Engineer: The target is a helix-turn-helix domain-containing protein from Pseudomonas.

Target sequence: MKAASAFSKQSRILAHLLAGESLNRFDAERLGDHCLPTTISSLTSRFGLLFQHEPEQVPNRFGGLTRVVRHSLPESQHGSARSVLVRMLEGKNLKVAA

Starting minibinder sequence: SDEEAIELLEYIKENLKSMSDEEVEKAMDEMFRLLSSVSPKVRQEAATIYLIFFVLSMFDKPIPKKRVKQLKEALEELKKEEQ

The two are predicted to dock like this:
Amino acid sequence: MKAASAFSKQSRILAHLLAGESLNRFDAERLGDHCLPTTISSLTSRFGLLFQHEPEQVPNRFGGLTRVVRHSLPESQHGSARSVLVRMLEGKNLKVAA
Amino acid sequence: SDEEAIELLEYIKENLKSMSDEEVEKAMDEMFRLLSSVSPKVRQEAATIYLIFFVLSMFDKPIPKKRVKQLKEALEELKKEEQ
Repeated sequence: MKAASAFSKQSRILAHLLAGESLNRFDAERLGDHCLPTTISSLTSRFGLLFQHEPEQVPNRFGGLTRVVRHSLPESQHGSARSVLVRMLEGKNLKVAA
Repeated sequence: SDEEAIELLEYIKENLKSMSDEEVEKAMDEMFRLLSSVSPKVRQEAATIYLIFFVLSMFDKPIPKKRVKQLKEALEELKKEEQ
């Protein structure tokens, strides 16, 4: 069994969004995902999940603003997302401690 | 009560980011205990949050044997609700 299959970047990002968090690319970088738009797009194309995308501006270190997109999972999608996460975990072998 | 169980589960979910490893372990044990509730709502919520915590807290370490069995029980609970 391999722990990596249950803990893919897709499953981690989905779990955070299902927990009620929203993420922009800087948030995702802190979670180890450097390609958040690709991750979100893959979840949509593979599983049909529908995400909200809200433009936002965040302060940069030069006194200005940087434009990013904040992604969230609407409540209407939580049932589907839970089912996707179940499928991800059932389809994978897990590394078990000895 | 069911309301108290739901409030506890929401508290756990909302505080995941600030929990120590020990607090996560205790929360996962509590969520597993709630899978024995007679309330379908409590069981479904406990299984959902257990799954979230499992993914987020076990990503970089081998999984204890008891957690493998518990995960399977949480997954079975959620599969029942899909019908």

Analyst: All structures and binding effects discussed here are computed predictions, not experimental findings.

Engineer: The first round is K17F/K65A/K79Y. On the target, these binder lysines touch E21, V96 and E90 respectively, with K79 forming a salt bridge. What happens?

Analyst: Predicted affinity decreases sharply. F17 rests against target H16, A19 and E21, while A65 has no lasting contact. Y79 touches target V86, R87 and E90, replacing the salt bridge with a hydrogen bond. Losing the charge pair or the V96 contact may be responsible, but the effects cannot be separated here.

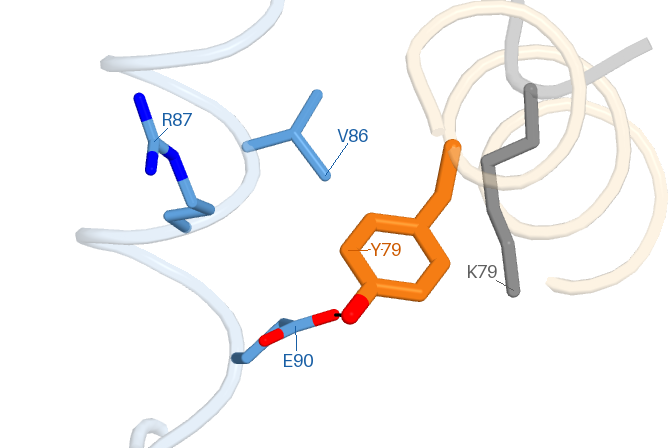
K79Y beside target V86, R87 and E90, with the old side chain gray, the new one orange and target residues blue. Here and below, any dashes link polar atoms that lie close in one sampled model; some don't hold up in repeat predictions, and the text doesn't count them.

Engineer: What about I63D? This binder loop isoleucine lies against target F7 and L94, and its backbone hydrogen-bonds to the backbone of target K95 and A97.

Analyst: There is a large decrease in predicted affinity. D63 holds none of those contacts, the binder shifts, and its P62 and K65 leave target A97 and V96. A charged side chain probably suits this nonpolar patch poorly and disrupts the backbone pairing.

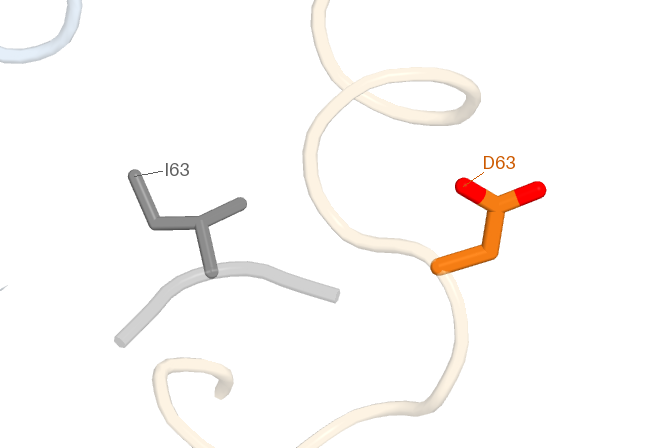
I63D, with the parent binder overlaid on the new pose and no target residue near enough to draw.

Engineer: Next door, binder P62 touches target A97. How does P62W fare?

Analyst: Predicted affinity is essentially unchanged, so the substitution is not kept. W62 spreads across target K95, V96 and A97, but the wider contact apparently brings no net benefit.

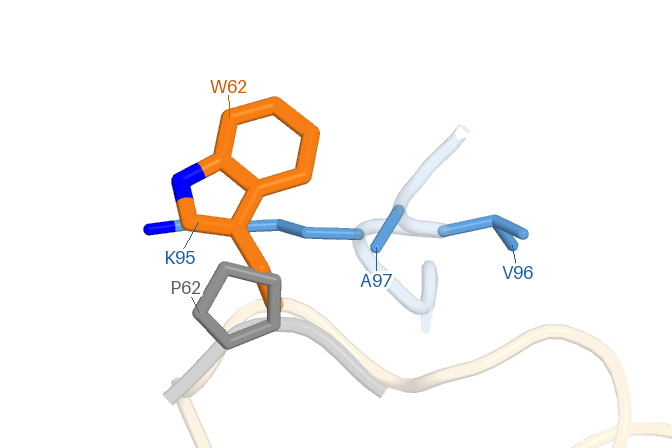
P62W with target K95, V96 and A97.

Engineer: In the binder's first helix, K13 leans on target A19. What does K13V do?

Analyst: It greatly decreases predicted affinity, and the binder can no longer be placed reliably. Valine is shorter and less favorable in a helix, which may matter, though the modest A19 contact does not explain so large an effect.

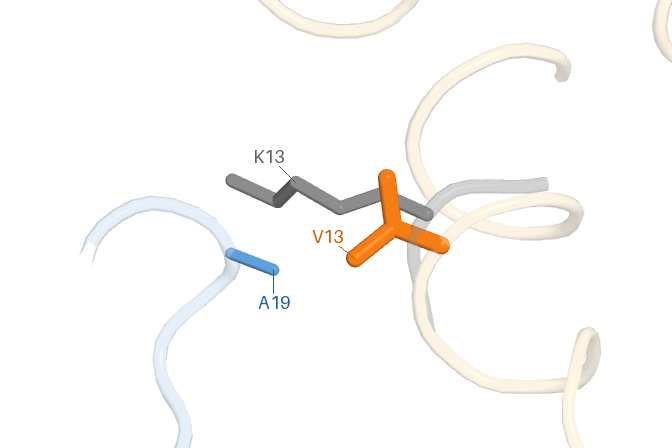
K13V near target A19, with the variant overlaid on the parent's pose.

Engineer: And K61D, at a binder loop lysine with no stable target contact?

Analyst: Predicted affinity decreases steeply. D61 makes a backbone hydrogen bond to target K92, and the shifted binder gains contacts with target R82 and E90. However, binder I63 loses its backbone bond to target K95, and binder K13 and P62 lose their packing. The charge reversal may disturb the loop's alignment.

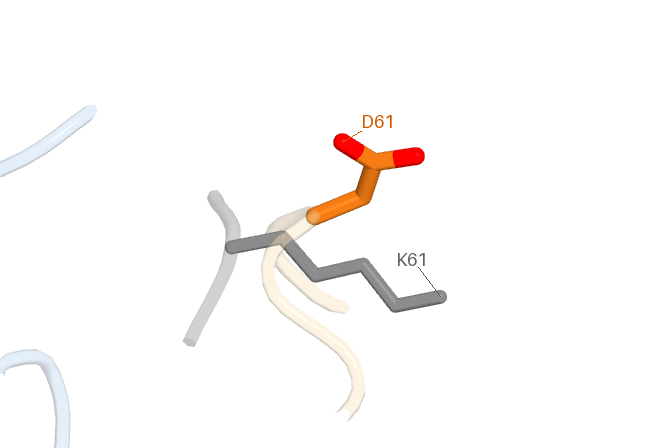
K61D, with the parent binder overlaid on the new pose and no target residue within drawing distance.

Engineer: In the binder's fourth helix, L71 only grazes target L89 and L94. What comes of L71F?

Analyst: Predicted affinity increases, and this becomes the parent sequence. F71 settles against both leucines, suggesting that the larger ring fills a hydrophobic gap. Elsewhere, binder I52 gains target A15, while binder L51 loses target L85 and V86 and binder V55 loses target S11.

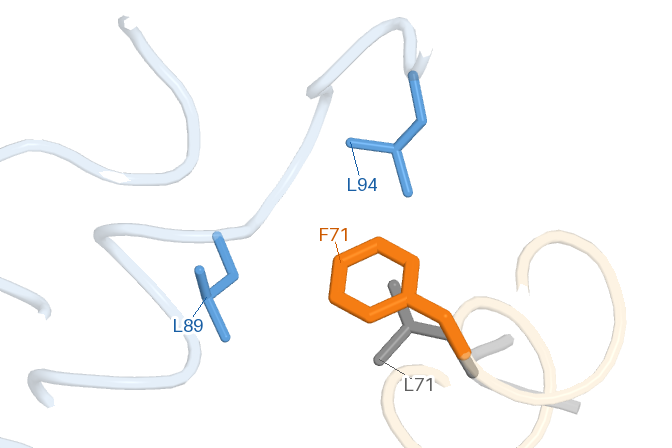
L71F with target L89 and L94.

Engineer: In that parent sequence, L51 of the third helix touches target L89. What about L51H?

Analyst: A large decrease in predicted affinity follows, with no dependable binding arrangement. Histidine is more polar and differently shaped, so it probably fits poorly against this hydrophobic part of the target helix.

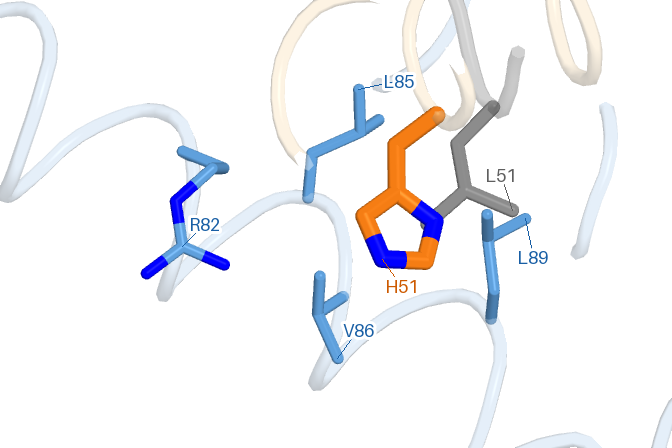
L51H with target R82, L85, V86 and L89.

Engineer: The next round is M58Y/K72E/E82M. Binder M58 brushes target F7, binder K72 has no stable contact, and binder E82 just reaches target S83 and V86. What is the result?

Analyst: The combination increases predicted affinity, so all three join L71F in the parent sequence. Y58 still only brushes F7, and E72 has no stable partner. M82 now lies against target S83, V86 and R87, and binder K79 also gains V86. Methionine's flexible, nonpolar chain plausibly suits that helix surface, but no variant isolates its contribution.

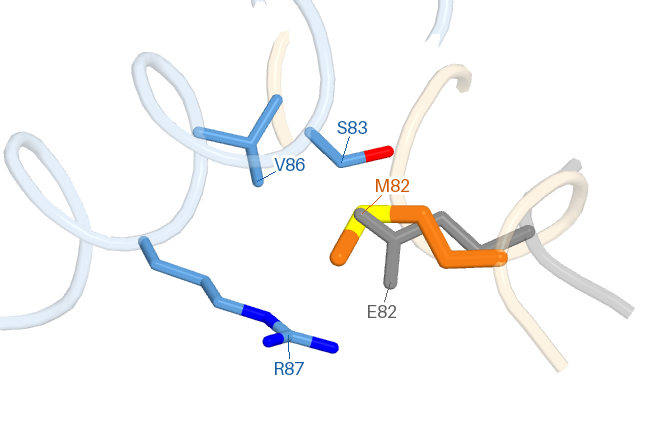
E82M with target S83, V86 and R87.

Engineer: How about E7K/K17P/L56V? Binder E7 has no lasting contact, binder K17 touches target E21, and binder L56, in the third helix, touches target A15 and H16.

Analyst: Predicted affinity holds about level, and the parent sequence stays. K7 finds no partner, P17 still meets E21, and V56 keeps H16 but loses A15. Binder K79 also loses target V86. Those lost contacts seem dispensable, unless the substitutions offset one another.

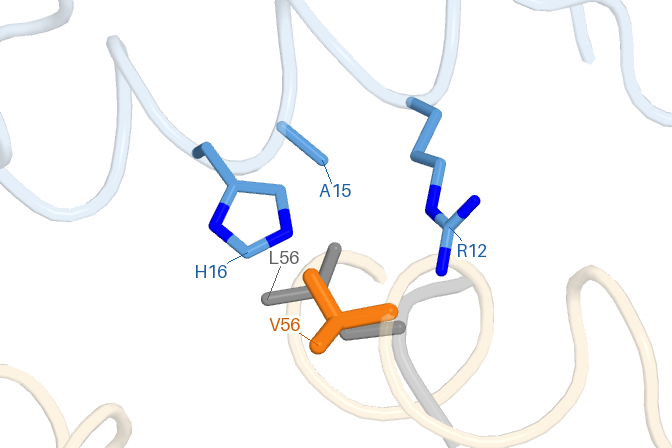
L56V with target R12, A15 and H16.

Engineer: Binder P64 sits in the loop without a steady hold on the target. What happens with P64W?

Analyst: Predicted affinity decreases substantially. W64 reaches target V96, and binder V55 and Y58 gain target R12 and F7 respectively. But binder F59 loses its backbone hydrogen bond to target S5 and its packing against S5 and S8. Proline's rigidity probably helps shape the loop.

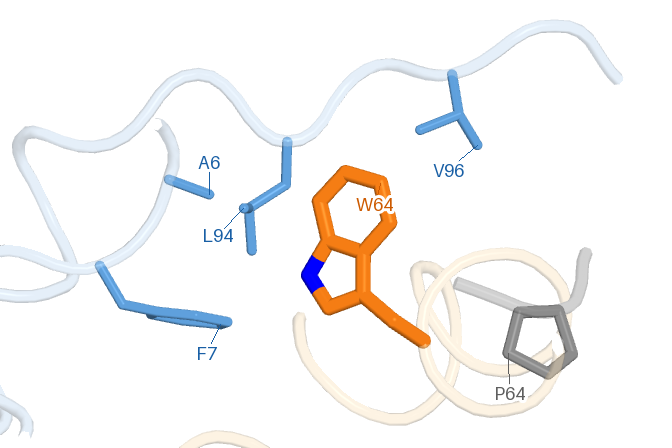
P64W with target A6, F7, L94 and V96, the parent binder overlaid on the new pose.

Engineer: What of L78V, where the binder's fourth helix meets target R82 and V86?

Analyst: Little changes in predicted affinity, and leucine is retained. V78 reaches both residues, although binder Q44 loses target R82. A smaller hydrophobic side chain appears sufficient.

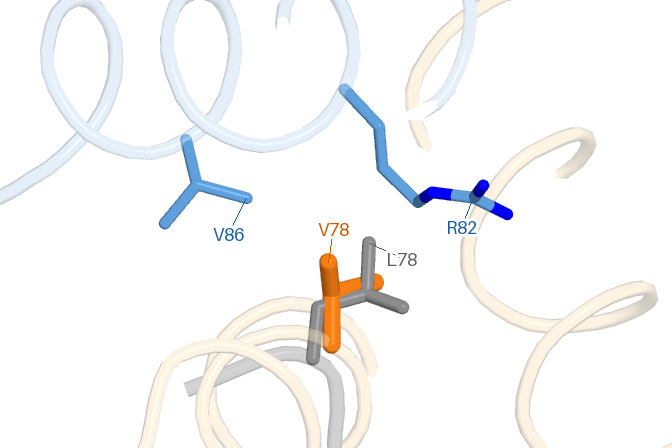
L78V with target R82 and V86.

Engineer: Next is K13A/F54M/V55W. Binder K13 touches target A19. In the binder's third helix, F54 contacts target F7 and L94, and V55 contacts target F7, A15 and L89. How does it go?

Analyst: Predicted affinity decreases heavily, and no reliable placement emerges. Tryptophan may be too bulky for the space valine occupies. However, replacing K13 alone with valine is also costly, so the blame cannot be assigned to one substitution.

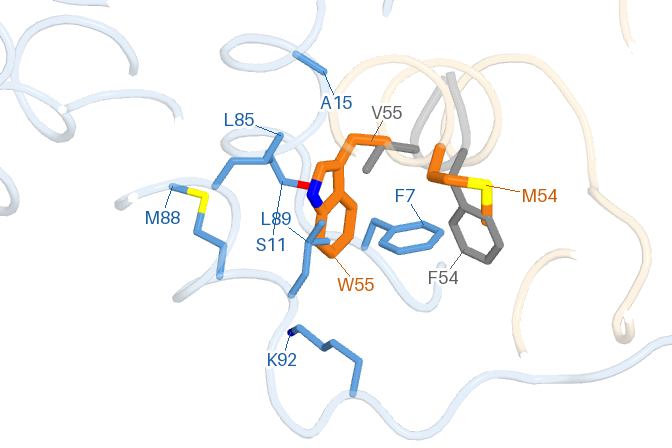
V55W/F54M overlaid on the parent's pose, with target F7, S11, A15, L85, M88, L89 and K92.

Engineer: Binder K79 rests against target V86 and forms the salt bridge with target E90. What does K79E do?

Analyst: It causes a steep decrease in predicted affinity. E79 puts a negative charge near E90, and binder F59 and L75 lose packing with target S5 and L89 respectively. Attraction likely turns into repulsion. The earlier round containing K79Y is also consistent with this salt bridge mattering.

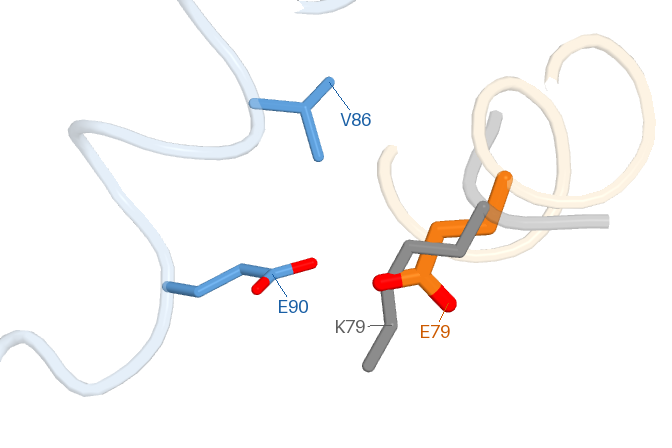
K79E with target V86 and E90.

Engineer: And F59S? This binder loop phenylalanine covers target S5, F7, S8, K9 and R12, with a backbone hydrogen bond to S5.

Analyst: Predicted affinity stays roughly the same, so the parent sequence stands. S59 gives up the ring's packing but keeps the S5 bond and adds a backbone-to-backbone bond with target A6. Binder V55 also gains target R12. Either these gains compensate, or the backbone matters more here than the ring.

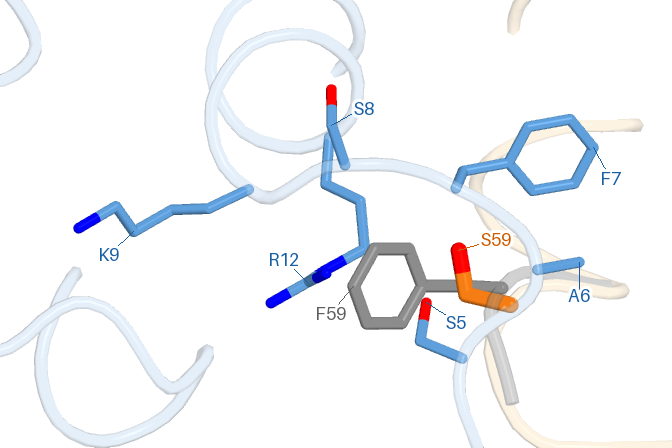
F59S with target S5, A6, F7, S8, K9 and R12.

Engineer: What about L51F/F59I/K65F? Binder L51 touches target L89, binder F59 covers that same patch from S5 to R12, and binder K65 touches target V96.

Analyst: The decrease in predicted affinity is large, and the binder's position becomes uncertain. Since position 59 tolerates serine, suspicion leans toward the other two, though isoleucine could behave differently. Both ring-bearing replacements of L51 accompany large losses, as do both replacements of K65, but K65 never changes alone.

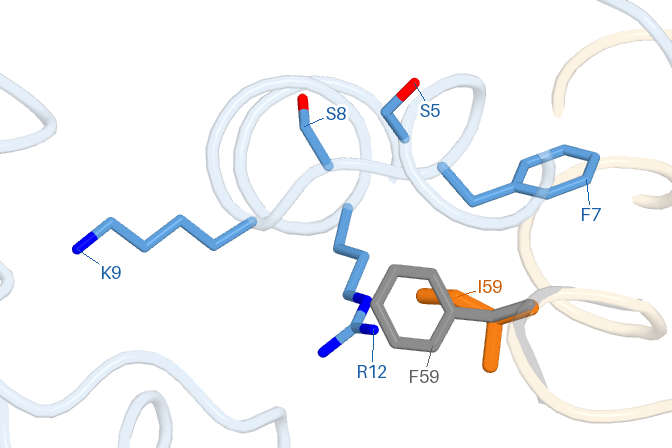
F59I with target S5, F7, S8, K9 and R12.

Engineer: Then K13F/I63D/L75V. Binder K13 meets target A19, binder I63 touches target L94 and pairs with the backbone of K95 and A97, and binder L75 contacts target V86 and L89. What follows?

Analyst: Predicted affinity decreases greatly, leaving no trustworthy bound arrangement. I63D is damaging alone in an earlier parent sequence and may be enough here. The separate effects of K13F and L75V remain unknown.

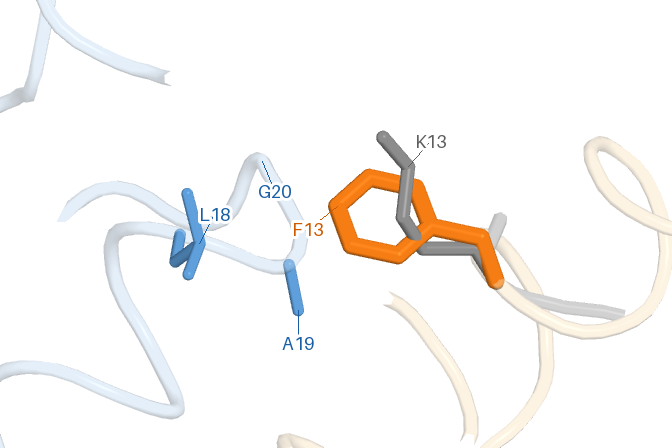
K13F overlaid on the parent's pose, with target L18, A19 and G20.

Engineer: How does F54V/I63L/F71Y fare? Binder F54 touches target F7 and L94, binder I63 has its L94 contact and backbone pairing, and binder F71 lies against target L89 and L94.

Analyst: Predicted affinity is about unchanged, and the substitutions are not carried forward. V54 keeps only F7, and L63 loses L94 but preserves the backbone bonds to target K95 and A97. Y71 keeps both leucines and adds F7, while binder P62 gains target K95 and V96. Unlike aspartate, a nonpolar residue at 63 seems to support the pairing, and the new contacts may offset those lost.

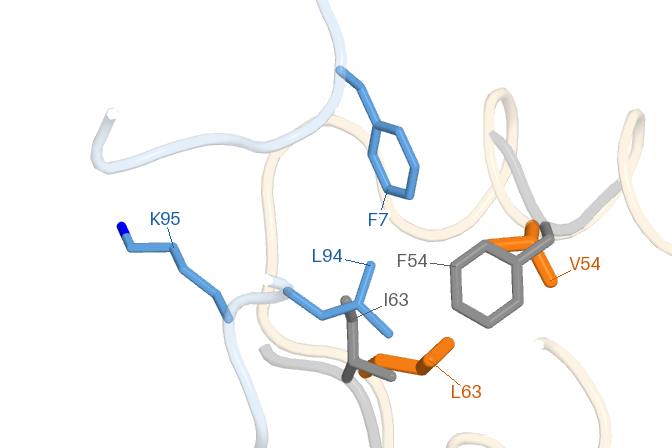
I63L/F54V with target F7, L94 and K95.

Engineer: Which design is best overall?

Analyst: It is the one carrying M58Y/L71F/K72E/E82M, with a large increase in predicted affinity over the start and a confidently modelled interface.

Final sequence: SDEEAIELLEYIKENLKSMSDEEVEKAMDEMFRLLSSVSPKVRQEAATIYLIFFVLSYFDKPIPKKRVKQFEEALEELKKEMQ

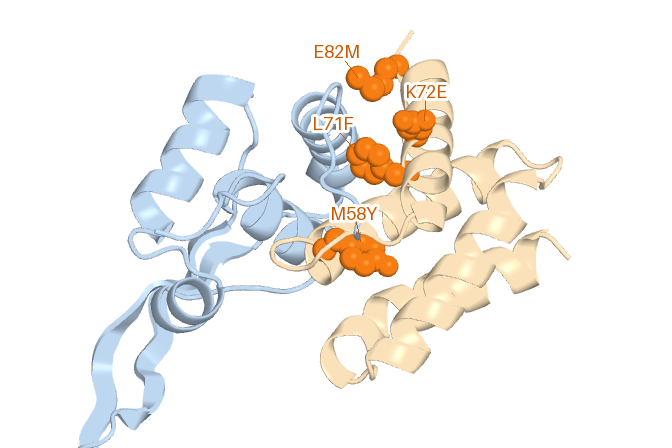
The whole final complex, with the target pale blue, the binder pale orange and the side chains of M58Y/L71F/K72E/E82M as orange spheres.

Engineer: So what does this target want from a binder?

Analyst: The predictions favor a hydrophobic face covering target F7, A15, V86, L89 and L94. Binder L51, I52, F54, V55, L75 and L78 supply much of it, and an aromatic ring at 71 improves it. Methionine at binder 82 extends that face, though its benefit appears only in combination. They also favor a positive charge at binder 79 opposite target E90, lysine at binder 13, and a loop with a nonpolar residue at 63 and proline at 64 that keeps its backbone bonds to target S5, K95 and A97.

Binder positions 56, 59, 62 and 78 tolerate some change. The predictions argue against aspartate at 61 or 63, glutamate at 79, histidine at 51 and, less certainly, added bulk at 51 or 55. Extra contacts seem to offer little when they come at the expense of the loop's backbone bonds or the salt bridge.